# Mutating a minibinder against a carrier domain-containing protein

The target is a carrier domain-containing protein from Pseudomonadota, possibly a single domain of it.

Target sequence: MEIHEEVLSLLDEVLCLDGRALSFDADTPLLGSLTELDSMAVIAVIQEIETRFGIEVPDDEVDGSSFATVGTVVDFVRRLSHA

Starting binder: SVKERQEIELAKFKPVVEAVAAKLKPDVAKELLSIIKQAEDAVENGDDDGIFAGYIRQLRLLQREGDPKGLQEIHNGAAPLWDIARKEIHKQNQ

Structure prediction before any mutation:
């Protein structure tokens, strides 16, 4: 659950949610539902994922399904961390 | 129709991308323009995830190039097309 908690913290800080993200769960919808997650926010989240997890995110790994929910973001990070 | 709206907004967005590309190094400009071709194909095929992916790739390309002005221009020009794709993806996930 450490990755899950770090993703929640990351989302809260990047999107300036003032603690709201800490109550999100894996099923919480993001892209298309959370208004704070616009295109500029997506590239900021990706950049922060690269920084915090020490990984590179290839362009071909970025699609709408990767950002559909908190859970899909966590799975995305987990997969790239094991590469 | 959603496809017709996407086609209209894409036609408005393409000149913005071309203007940004005209100010870049040739190899970067070629890459930026190839991504707009992918967006055209995505709209034709009803591929809202492909529209999202292409747009994010353009922004990341300009971020890596260190062109914050071009990045802002692409973001502003794509906003209507992005808004349509975002809403369609949300519908698909309900």
């Amino acid at each position: 659950m450490e990755i899950h908690e770090e993703v929640l913290s990351l989302l809260d800080e990047v999107l300036c949610l003032d603690g709201r993200a800490l109550s999100f769960d894996a099923d919480t919808p993001l892209l298309g539902s959370l208004t704070e997650l616009d295109s500029m926010a997506v590239i900021a989240v990706i950049q922060e994922i690269e920084t915090r997890f020490g990984i590179e995110v290839p362009d071909d790994e970025v699609d709408g399904s990767s950002f559909a929910t908190v859970g899909t973001v966590v799975d995305f990070v987990r997969r790239l961390s094991h590469a | 129709s959603v496809k017709e709206r996407q086609e209209i907004e894409l036609a408005k967005f393409k000149p913005v991308v071309e203007a940004v590309a005209a100010k870049l190094k040739p190899d970067v400009a070629k890459e930026l323009l190839s991504i707009i071709k992918q967006a055209e194909d995505a709209v034709e095929n009803g591929d809202d995830d492909g529209i999202f992916a292409g747009y994010i790739r353009q922004l990341r390309l300009l971020q890596r190039e260190g062109d914050p002005k071009g990045l802002q221009e692409i973001h502003n020009g794509a906003a209507p097309l992005w808004d349509i794709a975002r809403k369609e993806i949300h519908k698909q996930n309900q």

All structures and outcomes described here are computed predictions, and none comes from an experiment.

## Round 1

Mutating the binder from R to F at position 60 and H to Q at position 90 is disfavored by the calculation, so the starting design remains the parent sequence, the best so far. Binder R60 forms salt bridges with target E50 and D59 and a hydrogen bond to the backbone of target V57, none of which phenylalanine can supply. Binder H90 touches target G32 and S33. The variant cannot be placed reliably, so blaming the lost arginine is only an inference.

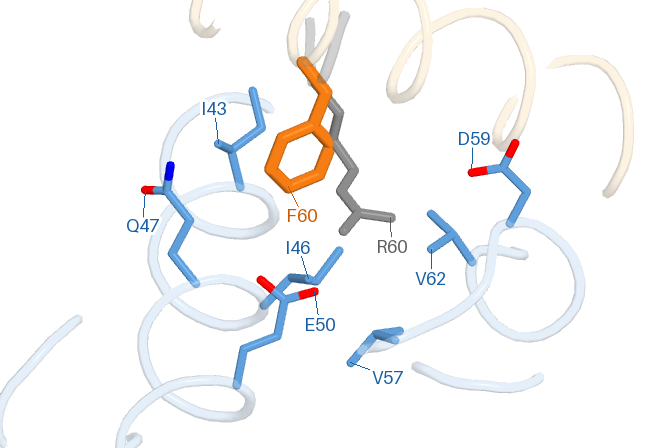
R to F at position 60 near target E50, V57 and D59, with the old side chain gray, the new one orange and target residues blue. Throughout, dashed lines are the polar contacts of just the one model drawn; the text counts only contacts that most of the models share.

## Round 2

With I to N at position 56 and R to L at position 86, the binder ranks lower. Binder I56, on helix 3, nestles among target S39, V42, I43 and V62, while asparagine keeps only V62. Leucine adds a contact with target L31, so the likelier cost is a polar group on a largely hydrophobic patch.

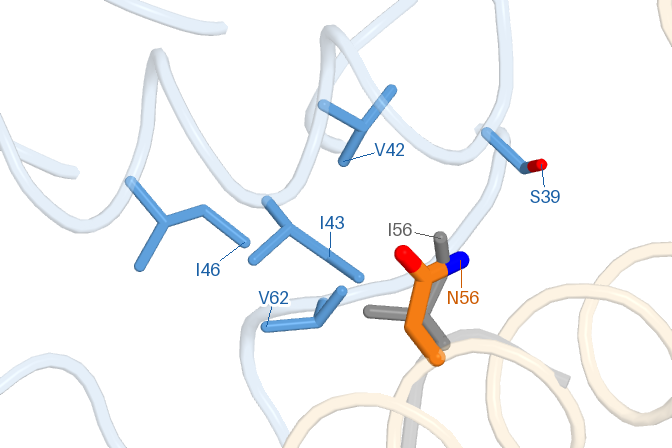
I to N at position 56, beside target S39, V42, I43 and V62.

## Round 3

Combining R to K at position 57, W to F at position 82 and H to K at position 90 leaves the ranking about level, and the parent sequence stays. Binder K57 still touches target D59. Position 82 loses target L31 and position 90 loses target S33, losses that appear tolerable.

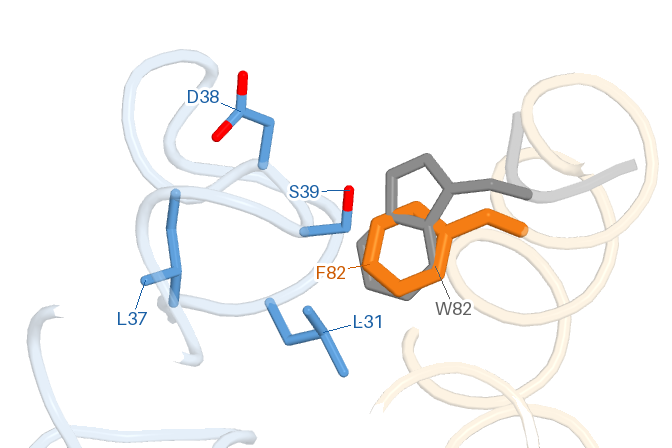
W to F at position 82, beside target L31, D38 and S39.

## Round 4

D to N at position 49 with W to F at position 82 makes little predicted difference and is not kept. Binder D49 only grazes target G64 and S65, whereas asparagine hydrogen-bonds to their backbone and touches target D63. Phenylalanine again gives up target L31.

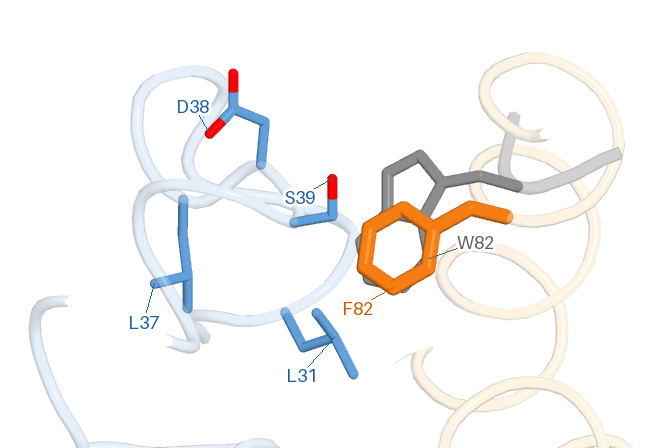
W to F at position 82, with target L31, L37, D38 and S39.

## Round 5

The calculation strongly disfavors R to N at position 57, R to H at position 64 and H to I at position 75 together. In the parent sequence, R57 touches target D59, R64 forms a salt bridge with it, and H75 hydrogen-bonds to target S39. Disrupting these polar contacts is a plausible cause, but there is no dependable model of the new complex.

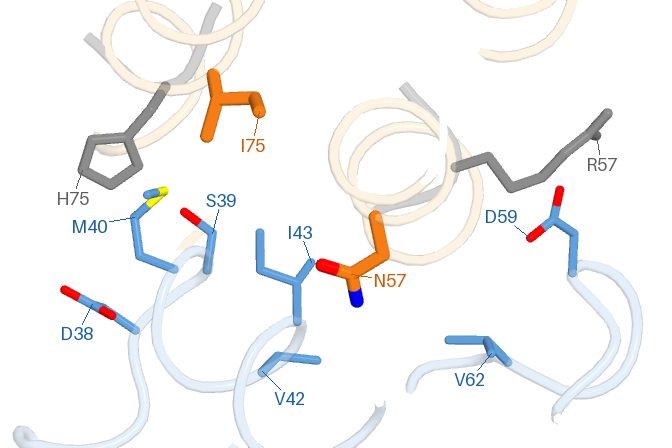
R to N at position 57 and H to I at position 75, overlaid on the earlier pose near target S39, M40 and D59.

## Round 6

A binder carrying Y to N at position 55 and I to V at position 89 is predicted to bind much worse. Binder Y55 hydrogen-bonds to target S39, and I89 rests against target L31. Both replacements are shorter and may not reach, though the variant's placement is too uncertain to tell.

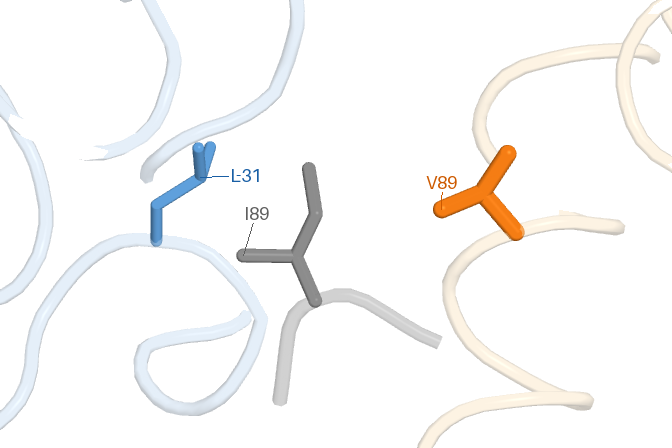
I to V at position 89, overlaid on the earlier pose beside target L31.

## Round 7

D to H at position 49, F to E at position 52 and R to N at position 60 rank far lower. No trustworthy arrangement emerges, but the old contacts suggest two problems. Glutamate puts a charge where binder F52 meets target L31, V42 and F67, and asparagine cannot replace the salt bridges of binder R60.

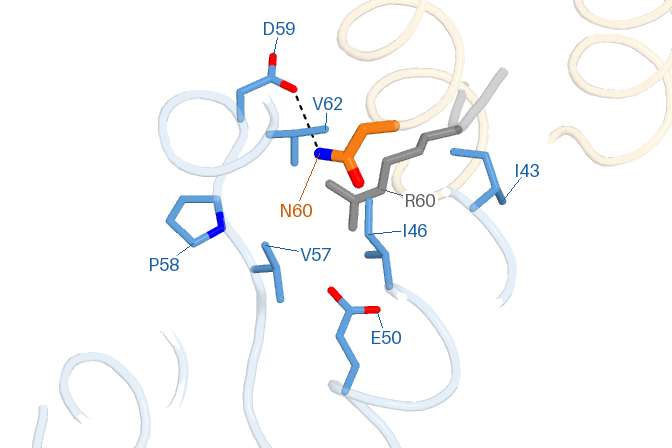
R to N at position 60, near target I46, E50, V57 and D59.

## Round 8

The ranking hardly moves with Q to H at position 63 and R to L at position 86, so neither is carried forward. Histidine preserves the hydrogen bond to target Q47, and position 86 trades target G32 for L31. Binder F52 also loses its contact with target V42, without evident net cost.

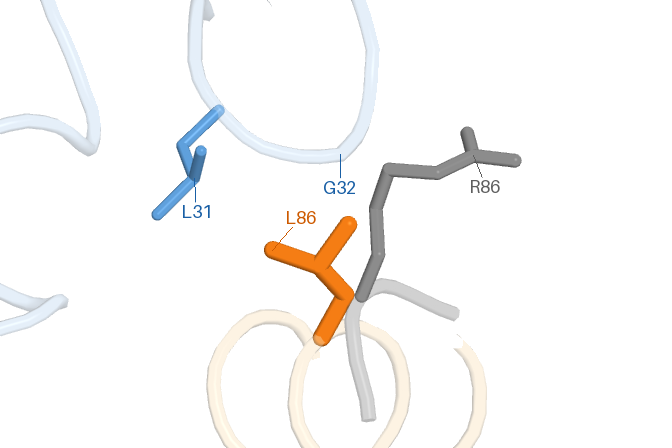
R to L at position 86, beside target L31 and G32.

## Round 9

W to F at position 82 with R to S at position 86 is predicted to bind much better and becomes the parent sequence. Here phenylalanine retains target L31, D38 and S39, while position 86 shifts from target G32 to L31. Two smaller side chains may let helix 4 settle more comfortably, but the contacts hardly explain so large a gain, and neither mutation is tested alone.

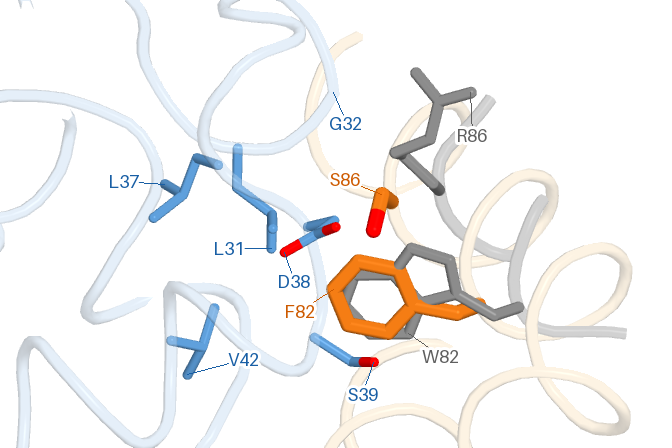
W to F at position 82 and R to S at position 86, near target L31, G32, D38 and S39.

## Round 10

Together, D to N at position 49, R to K at position 57 and Q to R at position 63 rank about even with the parent sequence, which stays. Asparagine removes a negative charge near target D63 while keeping the backbone hydrogen bonds that binder D49 now makes. Lysine retains target D59, and arginine retains target Q47 while adding I43. The charge relief brings no net benefit in this combination.

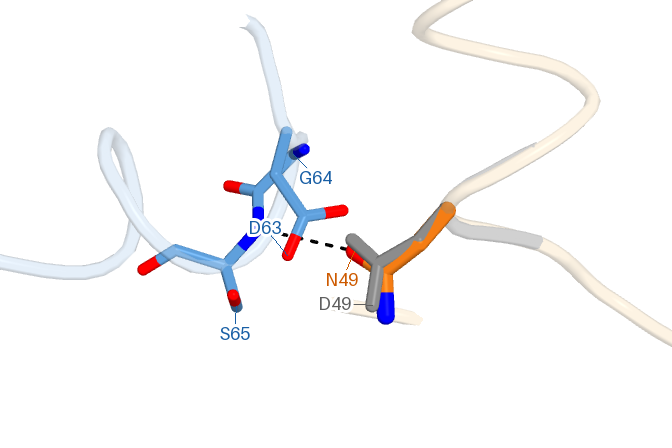
D to N at position 49, beside target D63, G64 and S65.

## Round 11

Mutating R to T at both positions 60 and 64 is strongly disfavored. Binder T60 merely brushes target I43, and T64 has no lasting contact. The salt bridges to target E50 and D59 and the hydrogen bond to target V57 vanish, suggesting that this acidic patch needs long, positive side chains.

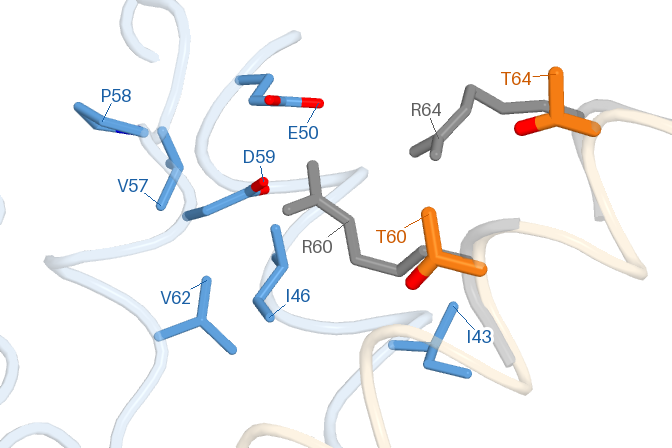
R to T at positions 60 and 64, near target I43, E50, V57 and D59.

## Round 12

With R to W at position 57 and F to L at position 82, the design ranks far lower. Tryptophan may crowd target D59, and leucine may cover target L31, D38 and S39 less well than an aromatic ring. Both ideas are tentative because the calculation finds no convincing binding position.

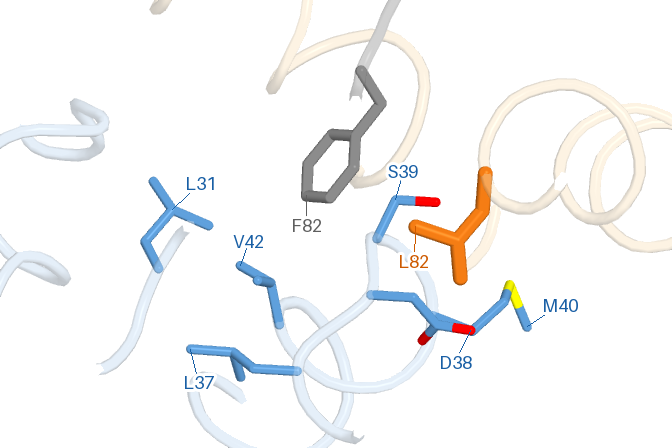
F to L at position 82, overlaid on the earlier pose near target L31, D38 and S39.

## Round 13

The calculation favors I to F at position 36 with D to N at position 49, and both enter the parent sequence. Position 36, on helix 2, has no steady contact with the target before or after. Asparagine removes the like charge beside target D63, and binder R57 gains a hydrogen bond to the backbone of target D59. Since earlier variants with N49 rank level, F36 may help indirectly, but the contacts do not settle this.

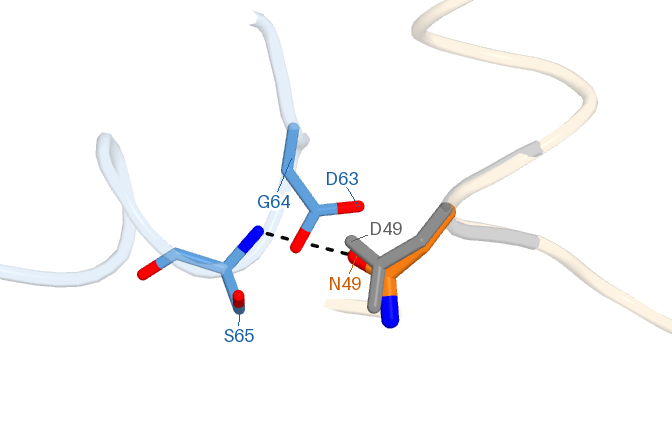
D to N at position 49, with target D63, G64 and S65.

## Round 14

I to E at position 56 plus N to L at position 93 is predicted to bind worse. Glutamate loses target I43 and V62, and binder R60 loses its salt bridge to target E50. Leucine keeps target A68 and adds T69. As in round 2, a polar residue seems ill suited to position 56.

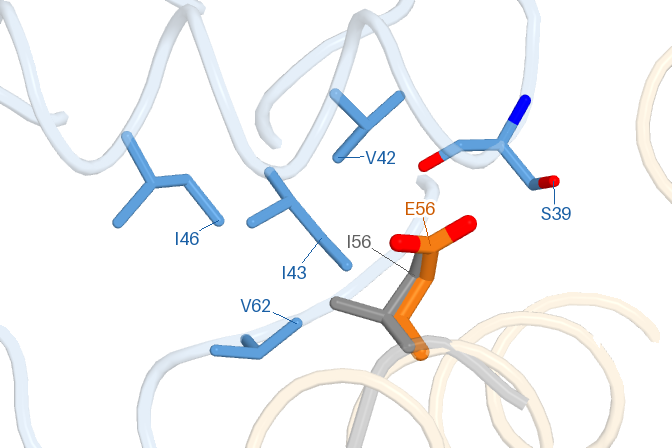
I to E at position 56, near target S39, V42, I43 and V62.

## Round 15

Pairing I to K at position 35 with R to T at position 57 ranks higher, and both are kept. Where isoleucine has no stable target contact, lysine reaches from helix 2 to form a salt bridge with target D59. Threonine still touches D59 and, along with binder F52 and R60, gains target V62. These gains may outweigh the new proximity of binder E31 to the similarly charged target D59.

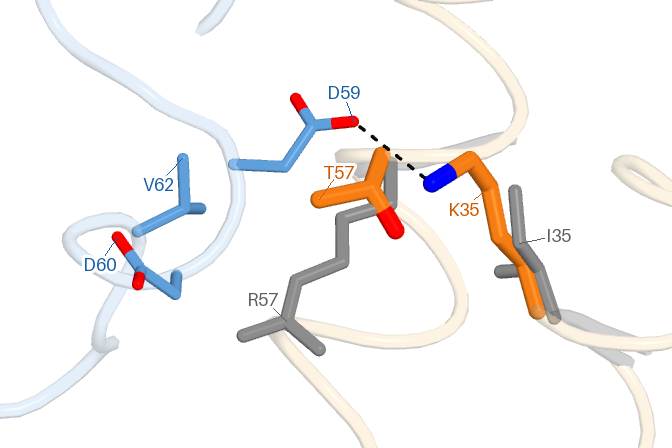
R to T at position 57 and I to K at position 35, near target D59 and V62.

## Round 16

A to K at position 19, Y to I at position 55 and D to S at position 83 are together favored, giving a new parent sequence. None of the new residues makes lasting contact with the target, and tyrosine's hydrogen bond to target S39 is gone, so that bond appears dispensable here. Binder R60 gains target I46, while binder F82 loses target V42. These shifts do not clearly explain the improvement.

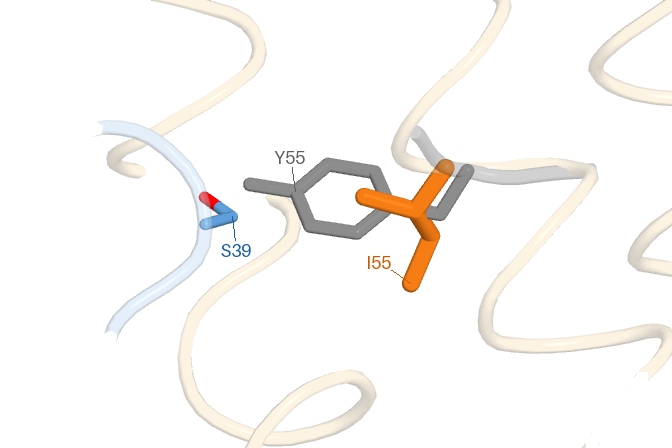
Y to I at position 55, beside target S39.

## Round 17

With N to Y at position 49 and R to K at position 64, the binder is predicted to bind much worse. Neither new residue engages the target steadily, so their predecessors' hydrogen bonds to target G64 and S65 and salt bridge to target D59 are lost. Tyrosine may be too bulky, or lysine a poor geometric substitute for arginine.

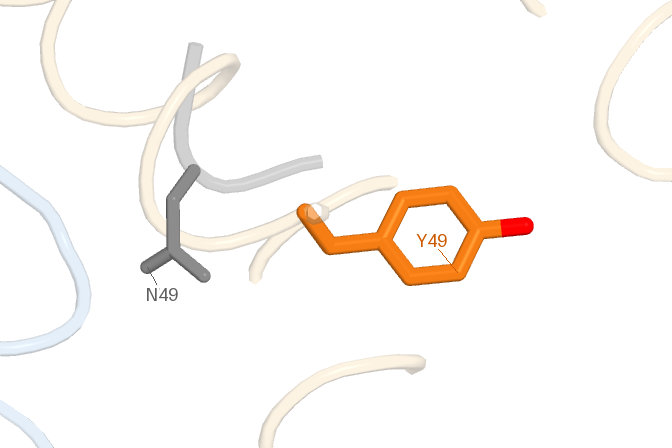
N to Y at position 49, with the old binder overlaid on the new pose.

## What this target wants from a binder

The best design overall comes from round 16 and ranks far above the start. It carries the mutations of rounds 9, 13, 15 and 16.

Final binder: SVKERQEIELAKFKPVVEKVAAKLKPDVAKELLSKFKQAEDAVENGDDNGIFAGIITQLRLLQREGDPKGLQEIHNGAAPLFSIASKEIHKQNQ

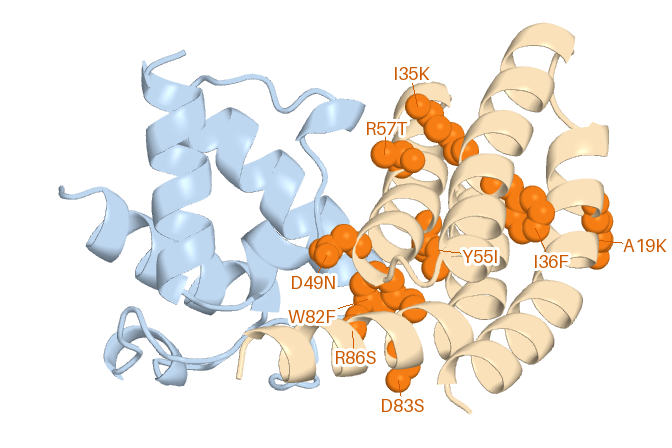
The final complex, with the target pale blue, the binder pale orange and side chains that differ from the start as orange spheres.

The predictions favor a hydrophobic center on helix 3, where binder F52, I56 and L59 together cover target L31, V42, I43, V62 and F67. Beside it they favor long, positive side chains: binder K35, R60 and R64 surround target D59, and R60 also reaches target E50. Compact residues fit nearby, with binder T57 against target V62 and binder N49 bonding to the backbone of target G64 and S65.

On helix 4, the favored design places L71 against target M40 and hydrogen-bonds H75 to target S39. The binder's aromatic F82, small S86 and aliphatic I89 gather around target L31.

The predictions disfavor variants with polar or charged residues at binder positions 52 and 56, replacements for arginine at 60 or 64, or bulky rings at 49 and 57. Because every round combines mutations, each single-position preference remains an inference.